Side-chain chemistry of an antibody Fv modelled against a fructose-specific EIIA component

The site on the fructose-specific EIIA component of the Bacillota PTS system posed a mixed chemical problem: nonpolar side chains on its helices and loops lay among lysines, arginines and histidines. A binder had to cover the former while accommodating the charges and hydrogen-bonding groups around them. All structures were computed, and every statement about binding came from a predicted assessment of the interface rather than from measurement.

Target sequence: MAMFTINNMNMNLEGHTQAEILVSLAELATSLNLVVDRDSLVKDYQEREQESTTGFGNGIAIPHAKSNNVKTAAILFGRSTTDIEWQSLDGKPVNTFISLLVPANEGDVHLKLLAQLSRKLVHQDFVEILKRGDTREVLEIINQAIS

Starting Fv: VH: EVQLVESGGGLIQPGGSLRLSCAASGLSYRPLLSSWVRQAPGKGLEWVSVIFPEGDTGYADSVKGRFTISRDNSKNTLYLQMNSLRAEDTAVYYCARVDIYEESWGQGTLVTVSS VL: DIQMTQSPSSLSASVGDRVTITCQASQDISDSVNWYQQKPGKAPKLLIYDASNLQTGVPSRFSGSGSGTDFTFTISSLQPEDIATYYCQQTRDYIETFGQGTRLEIK

This is the structural model for those sequences.
Amino acid sequence: MAMFTINNMNMNLEGHTQAEILVSLAELATSLNLVVDRDSLVKDYQEREQESTTGFGNGIAIPHAKSNNVKTAAILFGRSTTDIEWQSLDGKPVNTFISLLVPANEGDVHLKLLAQLSRKLVHQDFVEILKRGDTREVLEIINQAIS
Amino acid sequence: EVQLVESGGGLIQPGGSLRLSCAASGLSYRPLLSSWVRQAPGKGLEWVSVIFPEGDTGYADSVKGRFTISRDNSKNTLYLQMNSLRAEDTAVYYCARVDIYEESWGQGTLVTVSS
Amino acid sequence: DIQMTQSPSSLSASVGDRVTITCQASQDISDSVNWYQQKPGKAPKLLIYDASNLQTGVPSRFSGSGSGTDFTFTISSLQPEDIATYYCQQTRDYIETFGQGTRLEIK
């Protein structure tokens, strides 16, 4: 089963705050049957954000969860219509989201995805496609980064 | 531009312990990942360890269980705690980091493990 | 772990020569290869990222190509200041293994 497909994308996420965006991502995950339930995933996201920000910079956040509430490793992609405060590492708000969902017992998969994305997110060409690319372009570059 | 400076290297007997530090200075964002890479005298580069912003870590098999990577964000400092040192751990240890704008390397610190 | 087999282990060439160094990955790593230059007593310096992208500030005589398992690093016209050891590194996994290195000397 592919980790990232067109169904994992919502190019118009509802929400104006971090909490609202995390709910919208959890709704997407639930609709794809990736998690036990929406509220458990929202809690996992919030607990992870409290440890340290997932706002990596250049308007990108990587909200993620490694927990028993995740059934299958997957990536979600989303864009908000407004800038959202995320306490990002570069001090700027975010509007583009790559969410990592990993079962608790798949720590190596989690580390691999973080490393792969971290190596790409420092390059403006990659980030520009995430921010402005169409669905097919985003699908292609994320799958190239994580396959 | 970020400047990385390692310290804490030196001569130690087998079985001993050392803690390496890597201090970041200059305009600095928190890193997306931070790593230790070592180089034995006359040899190539060997990846040692990584730490991510949430605190998750990875290790090379040769050091797993003996080395611990950590960081102190308030001091912009990366650490490598090295226990149960062996002669094969003799190397220059480099810290490296990737942040949202650049990849940076320190100048290295020499660890010599010898009787 | 993903192994990177780099060749040749050493190379001697004249100023102006085209120099080619290769790395072969033990599995498909897409474009996830960096190339580094290391001068004696210095830390490695990133030259090429993601197989073919020139790092900012690096002279255009350096280039890279390849995808999958076979990767090539090229210096189009060797300069005296290019004396160094060169390494490939895979970045496909969080364990970011290096090739064995290629020592480049000027005749």
């Amino acid at each position: 089963m592919a980790m990232f497909t067109i169904n994992n994308m919502n190019m118009n996420l509802e929400g104006h705050t971090q909490a609202e965006i995390l709910v919208s991502l959890a709704e997407l995950a639930t609709s794809l049957n990736l998690v036990v339930d929406r509220d458990s995933l929202v809690k996992d996201y919030q607990e992870r954000e409290q440890e340290s920000t997932t706002g990596f910079g250049n308007g990108i956040a990587i909200p993620h969860a490694k927990s028993n509430n995740v059934k299958t490793a997957a990536i979600l992609f989303g864009r908000s219509t407004t800038d959202i405060e995320w306490q990002s590492l570069d001090g700027k708000p975010v509007n583009t989201f790559i969410s990592l969902l990993v079962p608790a017992n798949e720590g190596d998969v989690h580390l691999k995805l973080l490393a792969q994305l971290s190596r790409k997110l420092v390059h403006q060409d990659f980030v520009e496609i995430l921010k402005r690319g169409d669905t097919r372009e985003v699908l292609e570059i994320i799958n190239q980064a994580i396959s | 531009e970020v400047q990385l400076v390692e310290s804490g290297g030196g001569l130690i007997q087998p079985g001993g312990s050392l803690r390496l530090s890597c201090a970041a200075s200059g305009l600095s964002y928190r890193p997306l990942l931070s790593s230790w890479v070592r180089q034995a005298p006359g040899k190539g580069l060997e990846w040692v360890s990584v730490i991510f912003p949430e605190g998750d870590t990875g290790y090379a098999d040769s050091v797993k269980g003996r080395f611990t990577i950590s960081r102190d964000n308030s001091k912009n400092t990366l650490y490598l705690q090295m226990n149960s040192l062996r002669a094969e751990d003799t190397a220059v240890y480099y810290c490296a980091r990737v942040d949202i704008y650049e990849e940076s390397w320190g100048q290295g610190t020499l660890v010599t493990v010898s009787s | 772990d993903i192994q990177m087999t780099q060749s040749p282990s050493s190379l001697s060439a004249s100023v102006g020569d085209r120099v080619t160094i290769t790395c072969q990955a033990s599995q498909d790593i897409s474009d996830s290869v960096n190339w580094y230059q290391q001068k004696p007593g210095k830390a490695p310096k990133l030259l090429i990222y993601d197989a073919s992208n020139l790092q900012t500030g690096v002279p255009s005589r350096f280039s890279g190509s390849g995808s999958g398992t076979d990767f090539t690093f090229t210096i189009s016209s060797l300069q005296p200041e290019d004396i160094a050891t060169y390494y490939c590194q895979q970045t496909r996994d969080y364990i970011e293994t290096f090739g064995q290195g290629t020592r480049l000397e000027i005749k």

Residues were numbered sequentially along each chain, not by an antibody scheme. Binder residues are marked VH or VL, and unmarked residues belong to the target. Each trial was compared with the template, the best design up to that point.

Trial 1 changed R to P at position 30 of VH, and the variant's predicted affinity was maintained. Proline rested against L89 as arginine had, suggesting that this contact needed no charge. The starting design remained the template.

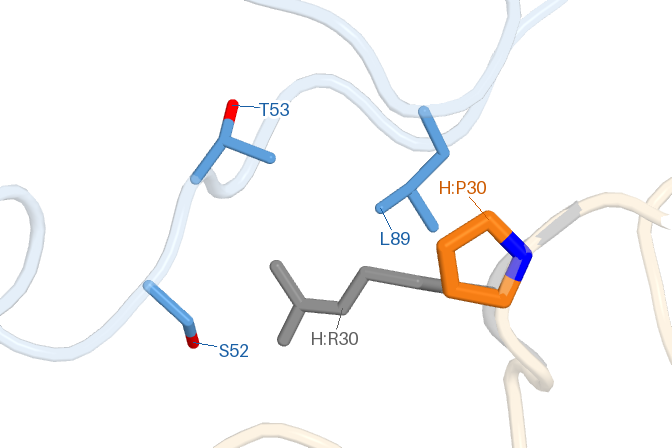
VH R to P at position 30 beside S52, T53 and L89, with the old side chain gray, the new one orange and target residues blue. Here and below, any dashes link polar atoms that lie close in one sampled model; the description keeps to bonds found in a majority of the models.

Trial 2 changed T to I at position 57, V to L at 98 and D to A at 99, all in VH. Predicted affinity went up. VH V98 had packed against V122 alone, whereas leucine also reached S118 and R119; VH positions 57 and 99 stayed peripheral. Fuller packing along this helix may have outweighed the loss of the VH E54 salt bridge to R48, although no mutation was tested alone. All three were carried forward.

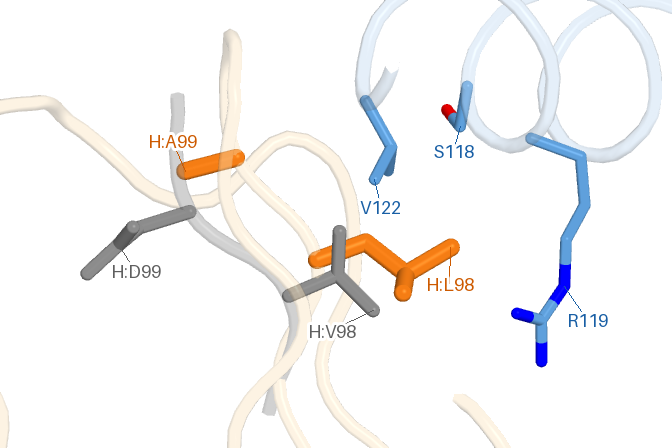
VH V to L at 98 and D to A at 99, with S118, R119 and V122.

Trial 3 changed Y to Q at position 101 and E to Y at 103 of VH, and Y to Q at 49 of VL. Modelled binding moved downward. VH Y101 had hydrogen-bonded to N58, packed against Q124 and V127, and paired its backbone with L121 and V122; glutamine only grazed them. VH Y103 replaced a salt bridge to R119 with a hydrogen bond, while VL Q49 still met H123. Either VH loss could have contributed.

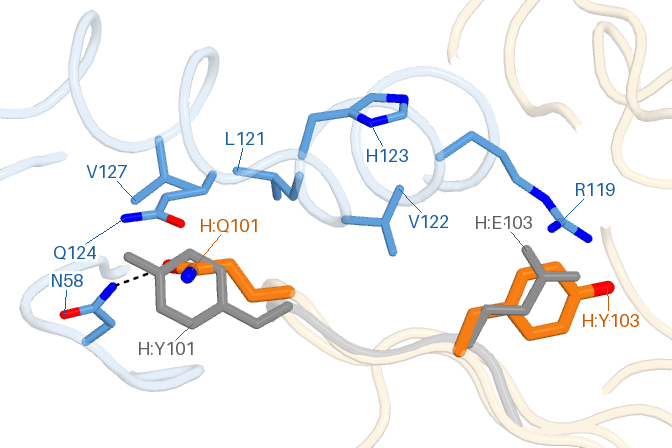
VH Y to Q at 101 and E to Y at 103, with N58, R119, V122 and V127.

Trial 4 changed D to W at position 56 and I to L at 100 of VH, and Y to N at 49 of VL. This variant was expected to bind much less tightly. Tryptophan packed on H110, L111 and L114 but forfeited the aspartate's salt bridge to K66 and hydrogen bond to H110. Leucine lost the isoleucine's close fit against F56 and I60. A new hydrogen bond from VL N49 to H123 apparently could not compensate.

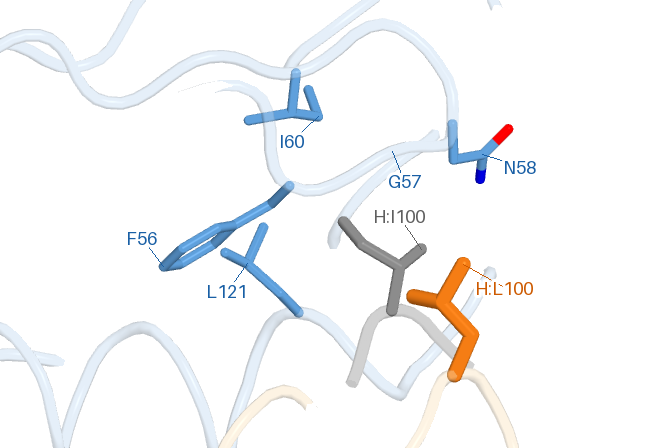
VH I to L at 100, with F56, I60 and L121.

Trial 5 changed D to H at position 56 of VH, and R to L at 92 and Y to A at 94 of VL. Predicted affinity decreased sharply. Histidine touched K66 and H110 without the aspartate's polar bonds. VL L92 lost the hydrogen bond to the S147 backbone, and VL A94 gave up both bonding to D108 and packing on L111. These losses probably outweighed removing a positive charge near K112.

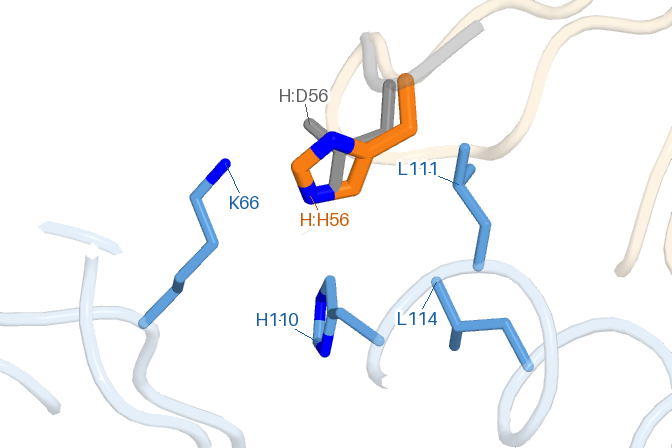
VH D to H at 56, with K66, H110 and L111.

Trial 6 changed F to R at position 52 of VH, and Y to W at 49 and R to F at 92 of VL. Predicted affinity went down steeply. VH F52 had covered L111, L114 and A115; arginine lost L111 and brought a charge to this nonpolar patch, a plausible penalty. VL F92 traded hydrogen bonds to Q116 and S147 for packing on K112 and S147, while VL W49 kept contact with H123.

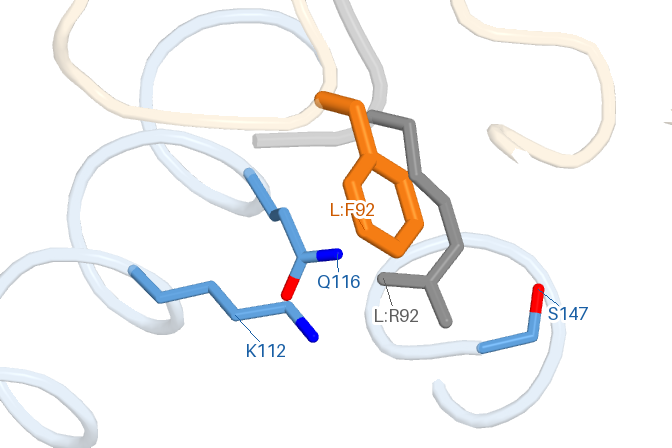
VL R to F at 92, with K112, Q116 and S147.

Trial 7 changed only Y to E at position 49 of VL, and modelled binding moved downward. Both side chains packed against H123, and VH Y101 lost its backbone bond to V122, though other bonds formed elsewhere. A tyrosine ring may have suited the histidine better, but the contacts did not settle the cause.

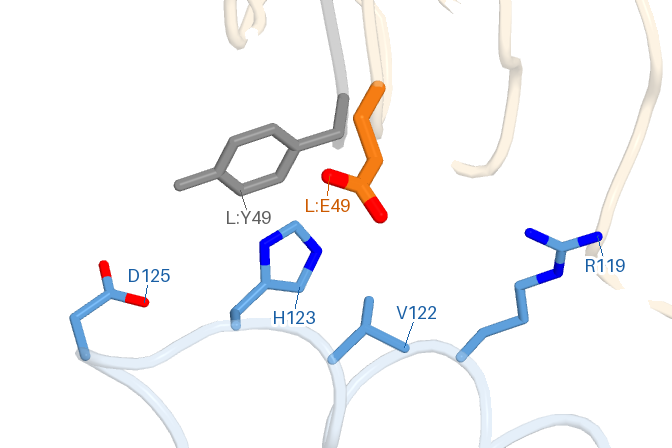
VL Y to E at 49, with V122, H123 and D125.

Trial 8 changed Y to D at position 29 and I to Q at 100 of VH, and Y to E at 49 of VL. The variant was expected to bind less tightly. Aspartate lost the tyrosine's packing on G57 and the like-charged D90. Glutamine exchanged packing on F56 and I60 for a hydrogen bond to N58. VL E49 now bonded to H123, but having been unfavorable alone, it obscured the VH mutations' effects.

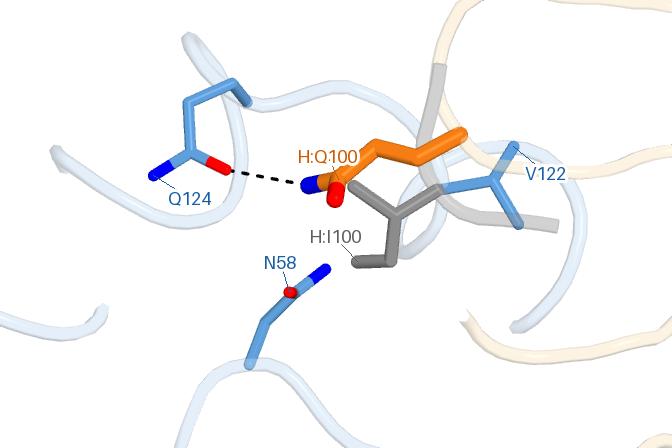
VH I to Q at 100, with N58, V122 and Q124, the old binder laid onto the new pose.

Trial 9 again changed R to P at position 30 of VH, now on the trial 2 template. Predicted affinity increased. Here the arginine had hydrogen-bonded to S52 and T53 but lay near the like-charged R48. Proline kept the packing on F56 and L89, and VH E54 regained its salt bridge to R48. Relief of a repulsion not seen in the starting design could explain the difference from trial 1. This variant became the template.

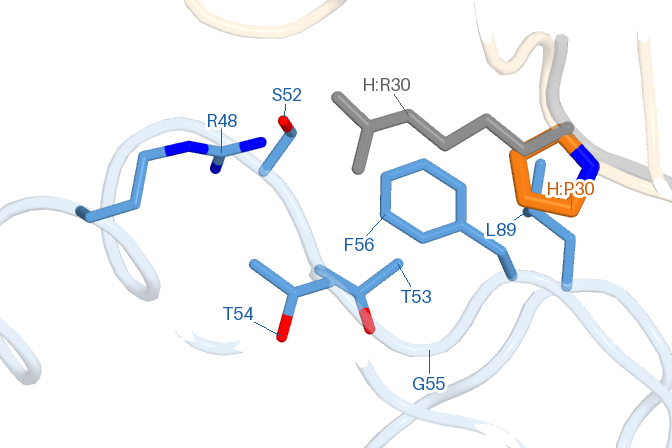
VH R to P at 30, with R48, S52, F56 and L89.

Trial 10 changed E to D at position 54 and Y to N at 101 of VH, and R to D at 92 of VL. Predicted affinity went down. VH D54 exchanged the R48 salt bridge for a hydrogen bond to H64. Asparagine retained V122 and Q124 but lost the tyrosine's contacts with N58, L121 and V127, perhaps for lack of reach. VL D92 added a bond to Q116 and lost the one to S147.

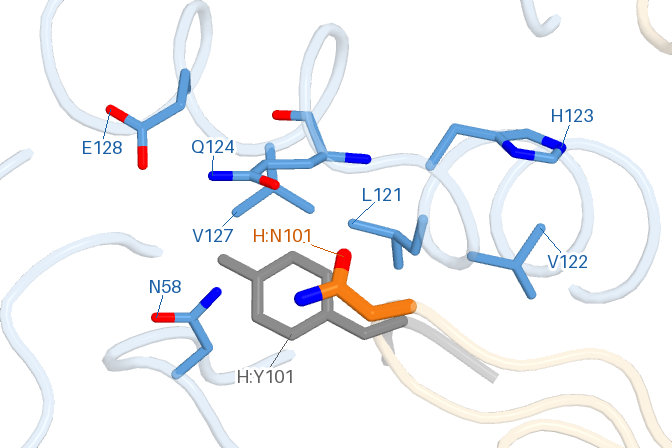
VH Y to N at 101, with N58, V122, Q124 and V127.

Trial 11 changed I to M at position 100 and Y to G at 101 of VH, and R to S at 92 of VL. Modelled binding moved downward. Methionine reached N58 but left F56, glycine kept only the backbone bond to V122, and serine lost S147. Removing the tyrosine's broad contact was one likely cost.

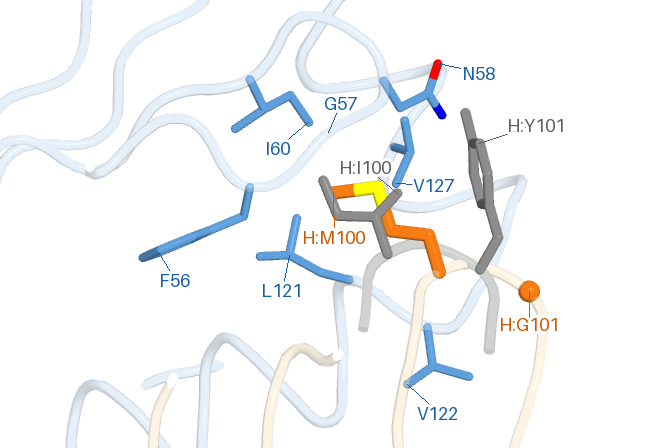
VH Y to G at 101 and I to M at 100, with F56, N58, I60 and V122.

Trial 12 changed N to D at position 34, Y to K at 49 and T to E at 91, all in VL. The variant was expected to bind far less tightly. VL D34 made no stable contact, VL K49 packed on V122 and H123, and VL E91 added a backbone bond to its packing on R119. VH E103 lost its salt bridge to R119, so the extra acids may have disturbed an existing charge network.

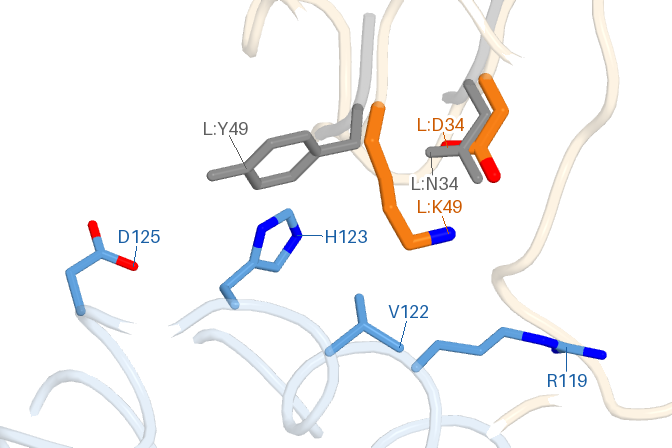
VL Y to K at 49 and N to D at 34, with R119, V122 and H123.

Trial 13 changed only E to D at position 54 of VH, and predicted affinity was maintained. The shorter acid kept its bond to H110 and gained one to H64, perhaps offsetting the lost R48 salt bridge. This suggested that the other two mutations accounted for the decline in trial 10. The template was unchanged.

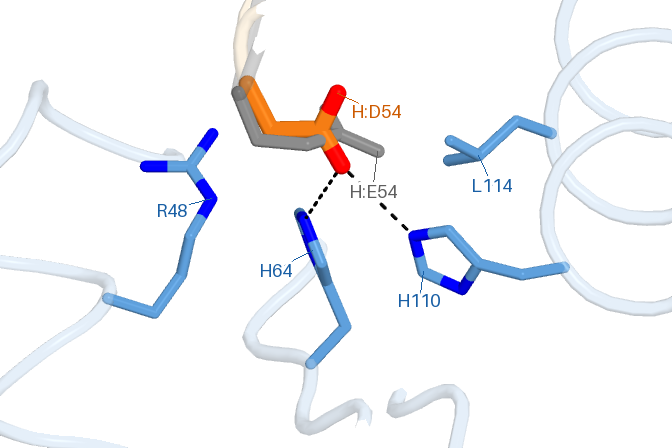
VH E to D at 54, with R48, H64 and H110.

Trial 14 changed E to P at positions 102 and 103 of VH, and D to N at 50 of VL. Predicted affinity went down markedly. The salt bridges from VH E103 to R119 and VL D50 to K120 disappeared, none of the new residues held a contact, and the pose shifted. Consecutive prolines may also have distorted CDR-H3.

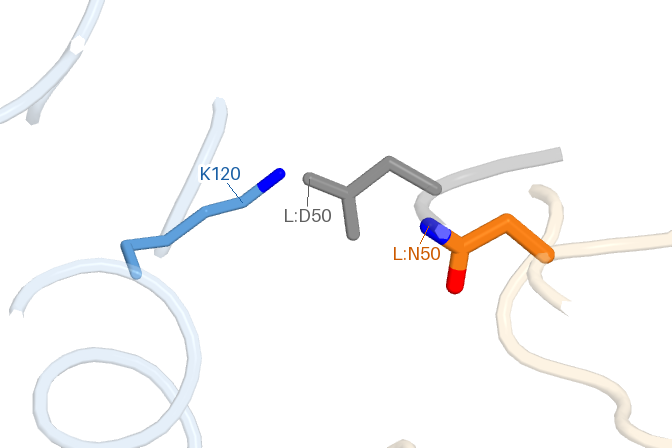
VL D to N at 50, with K120.

Trial 15 changed P to K at position 30 of VH, and N to D at 34 and Y to S at 49 of VL. Modelled binding moved far downward. Lysine kept F56 and L89, but its charge returned as the VH E54 salt bridge to R48 broke, consistent with trial 9. VL D34 paired with R119, and VL S49 replaced packing on H123 with a hydrogen bond; these gains evidently did not suffice.

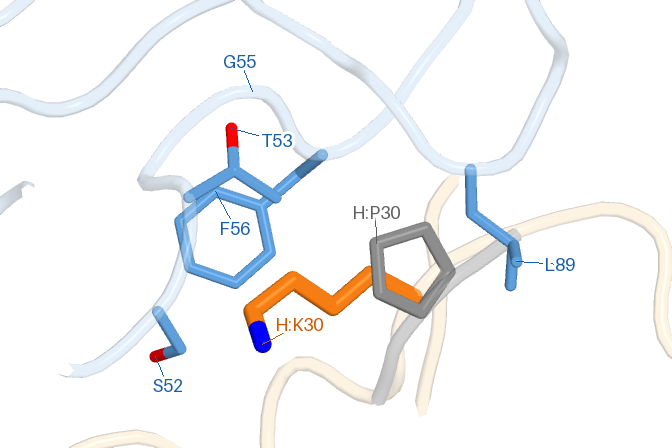
VH P to K at 30, with T53, F56 and L89.

Trial 16 changed L to F at position 32 and D to T at 56 of VH, and Y to I at 94 of VL. The variant was expected to bind much less tightly. Phenylalanine kept F56 but lost S118 and L121, possibly through poor shape. Threonine and isoleucine both retained L111, but gave up the bonds to K66 and H110 and to D108, respectively.

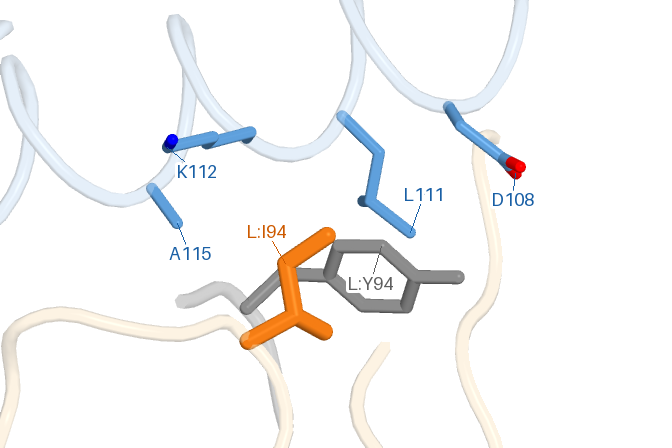
VL Y to I at 94, with D108, L111 and K112.

The best design was that of trial 9, with VH P30, I57, L98 and A99, and its confidently modelled interface was predicted to bind better than the starting one.

Final Fv: VH: EVQLVESGGGLIQPGGSLRLSCAASGLSYPPLLSSWVRQAPGKGLEWVSVIFPEGDIGYADSVKGRFTISRDNSKNTLYLQMNSLRAEDTAVYYCARLAIYEESWGQGTLVTVSS VL: DIQMTQSPSSLSASVGDRVTITCQASQDISDSVNWYQQKPGKAPKLLIYDASNLQTGVPSRFSGSGSGTDFTFTISSLQPEDIATYYCQQTRDYIETFGQGTRLEIK

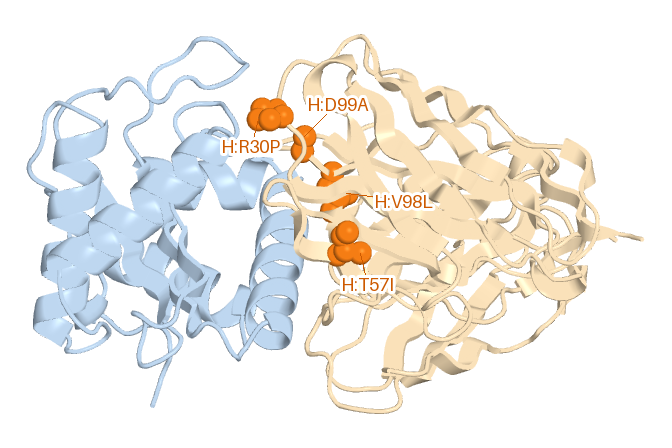
The final complex, with the target pale blue, the binder pale orange and side chains differing from the start as orange spheres.

The predictions favored close nonpolar packing by VH L32, F52, L98 and I100 over F56, I60 and the helix from L111 to V122. They favored tyrosine at VH 101 by N58 and V127, at VL 94 by D108 and L111, and at VL 49 against H123. Acids suited the basic residues: VH D56 for K66 and H110, VH E103 and VL E96 for R119, VL D31 and D50 for K120, and either acid at VH 54. The changes to avoid were a positive charge at VH 30 near R48, loss of these salt bridges or tyrosine rings, and additional acids around R119. Most of these preferences were inferred from combined mutations; only proline at VH 30, tyrosine over glutamate at VL 49 and the tolerance at VH 54 were tested singly.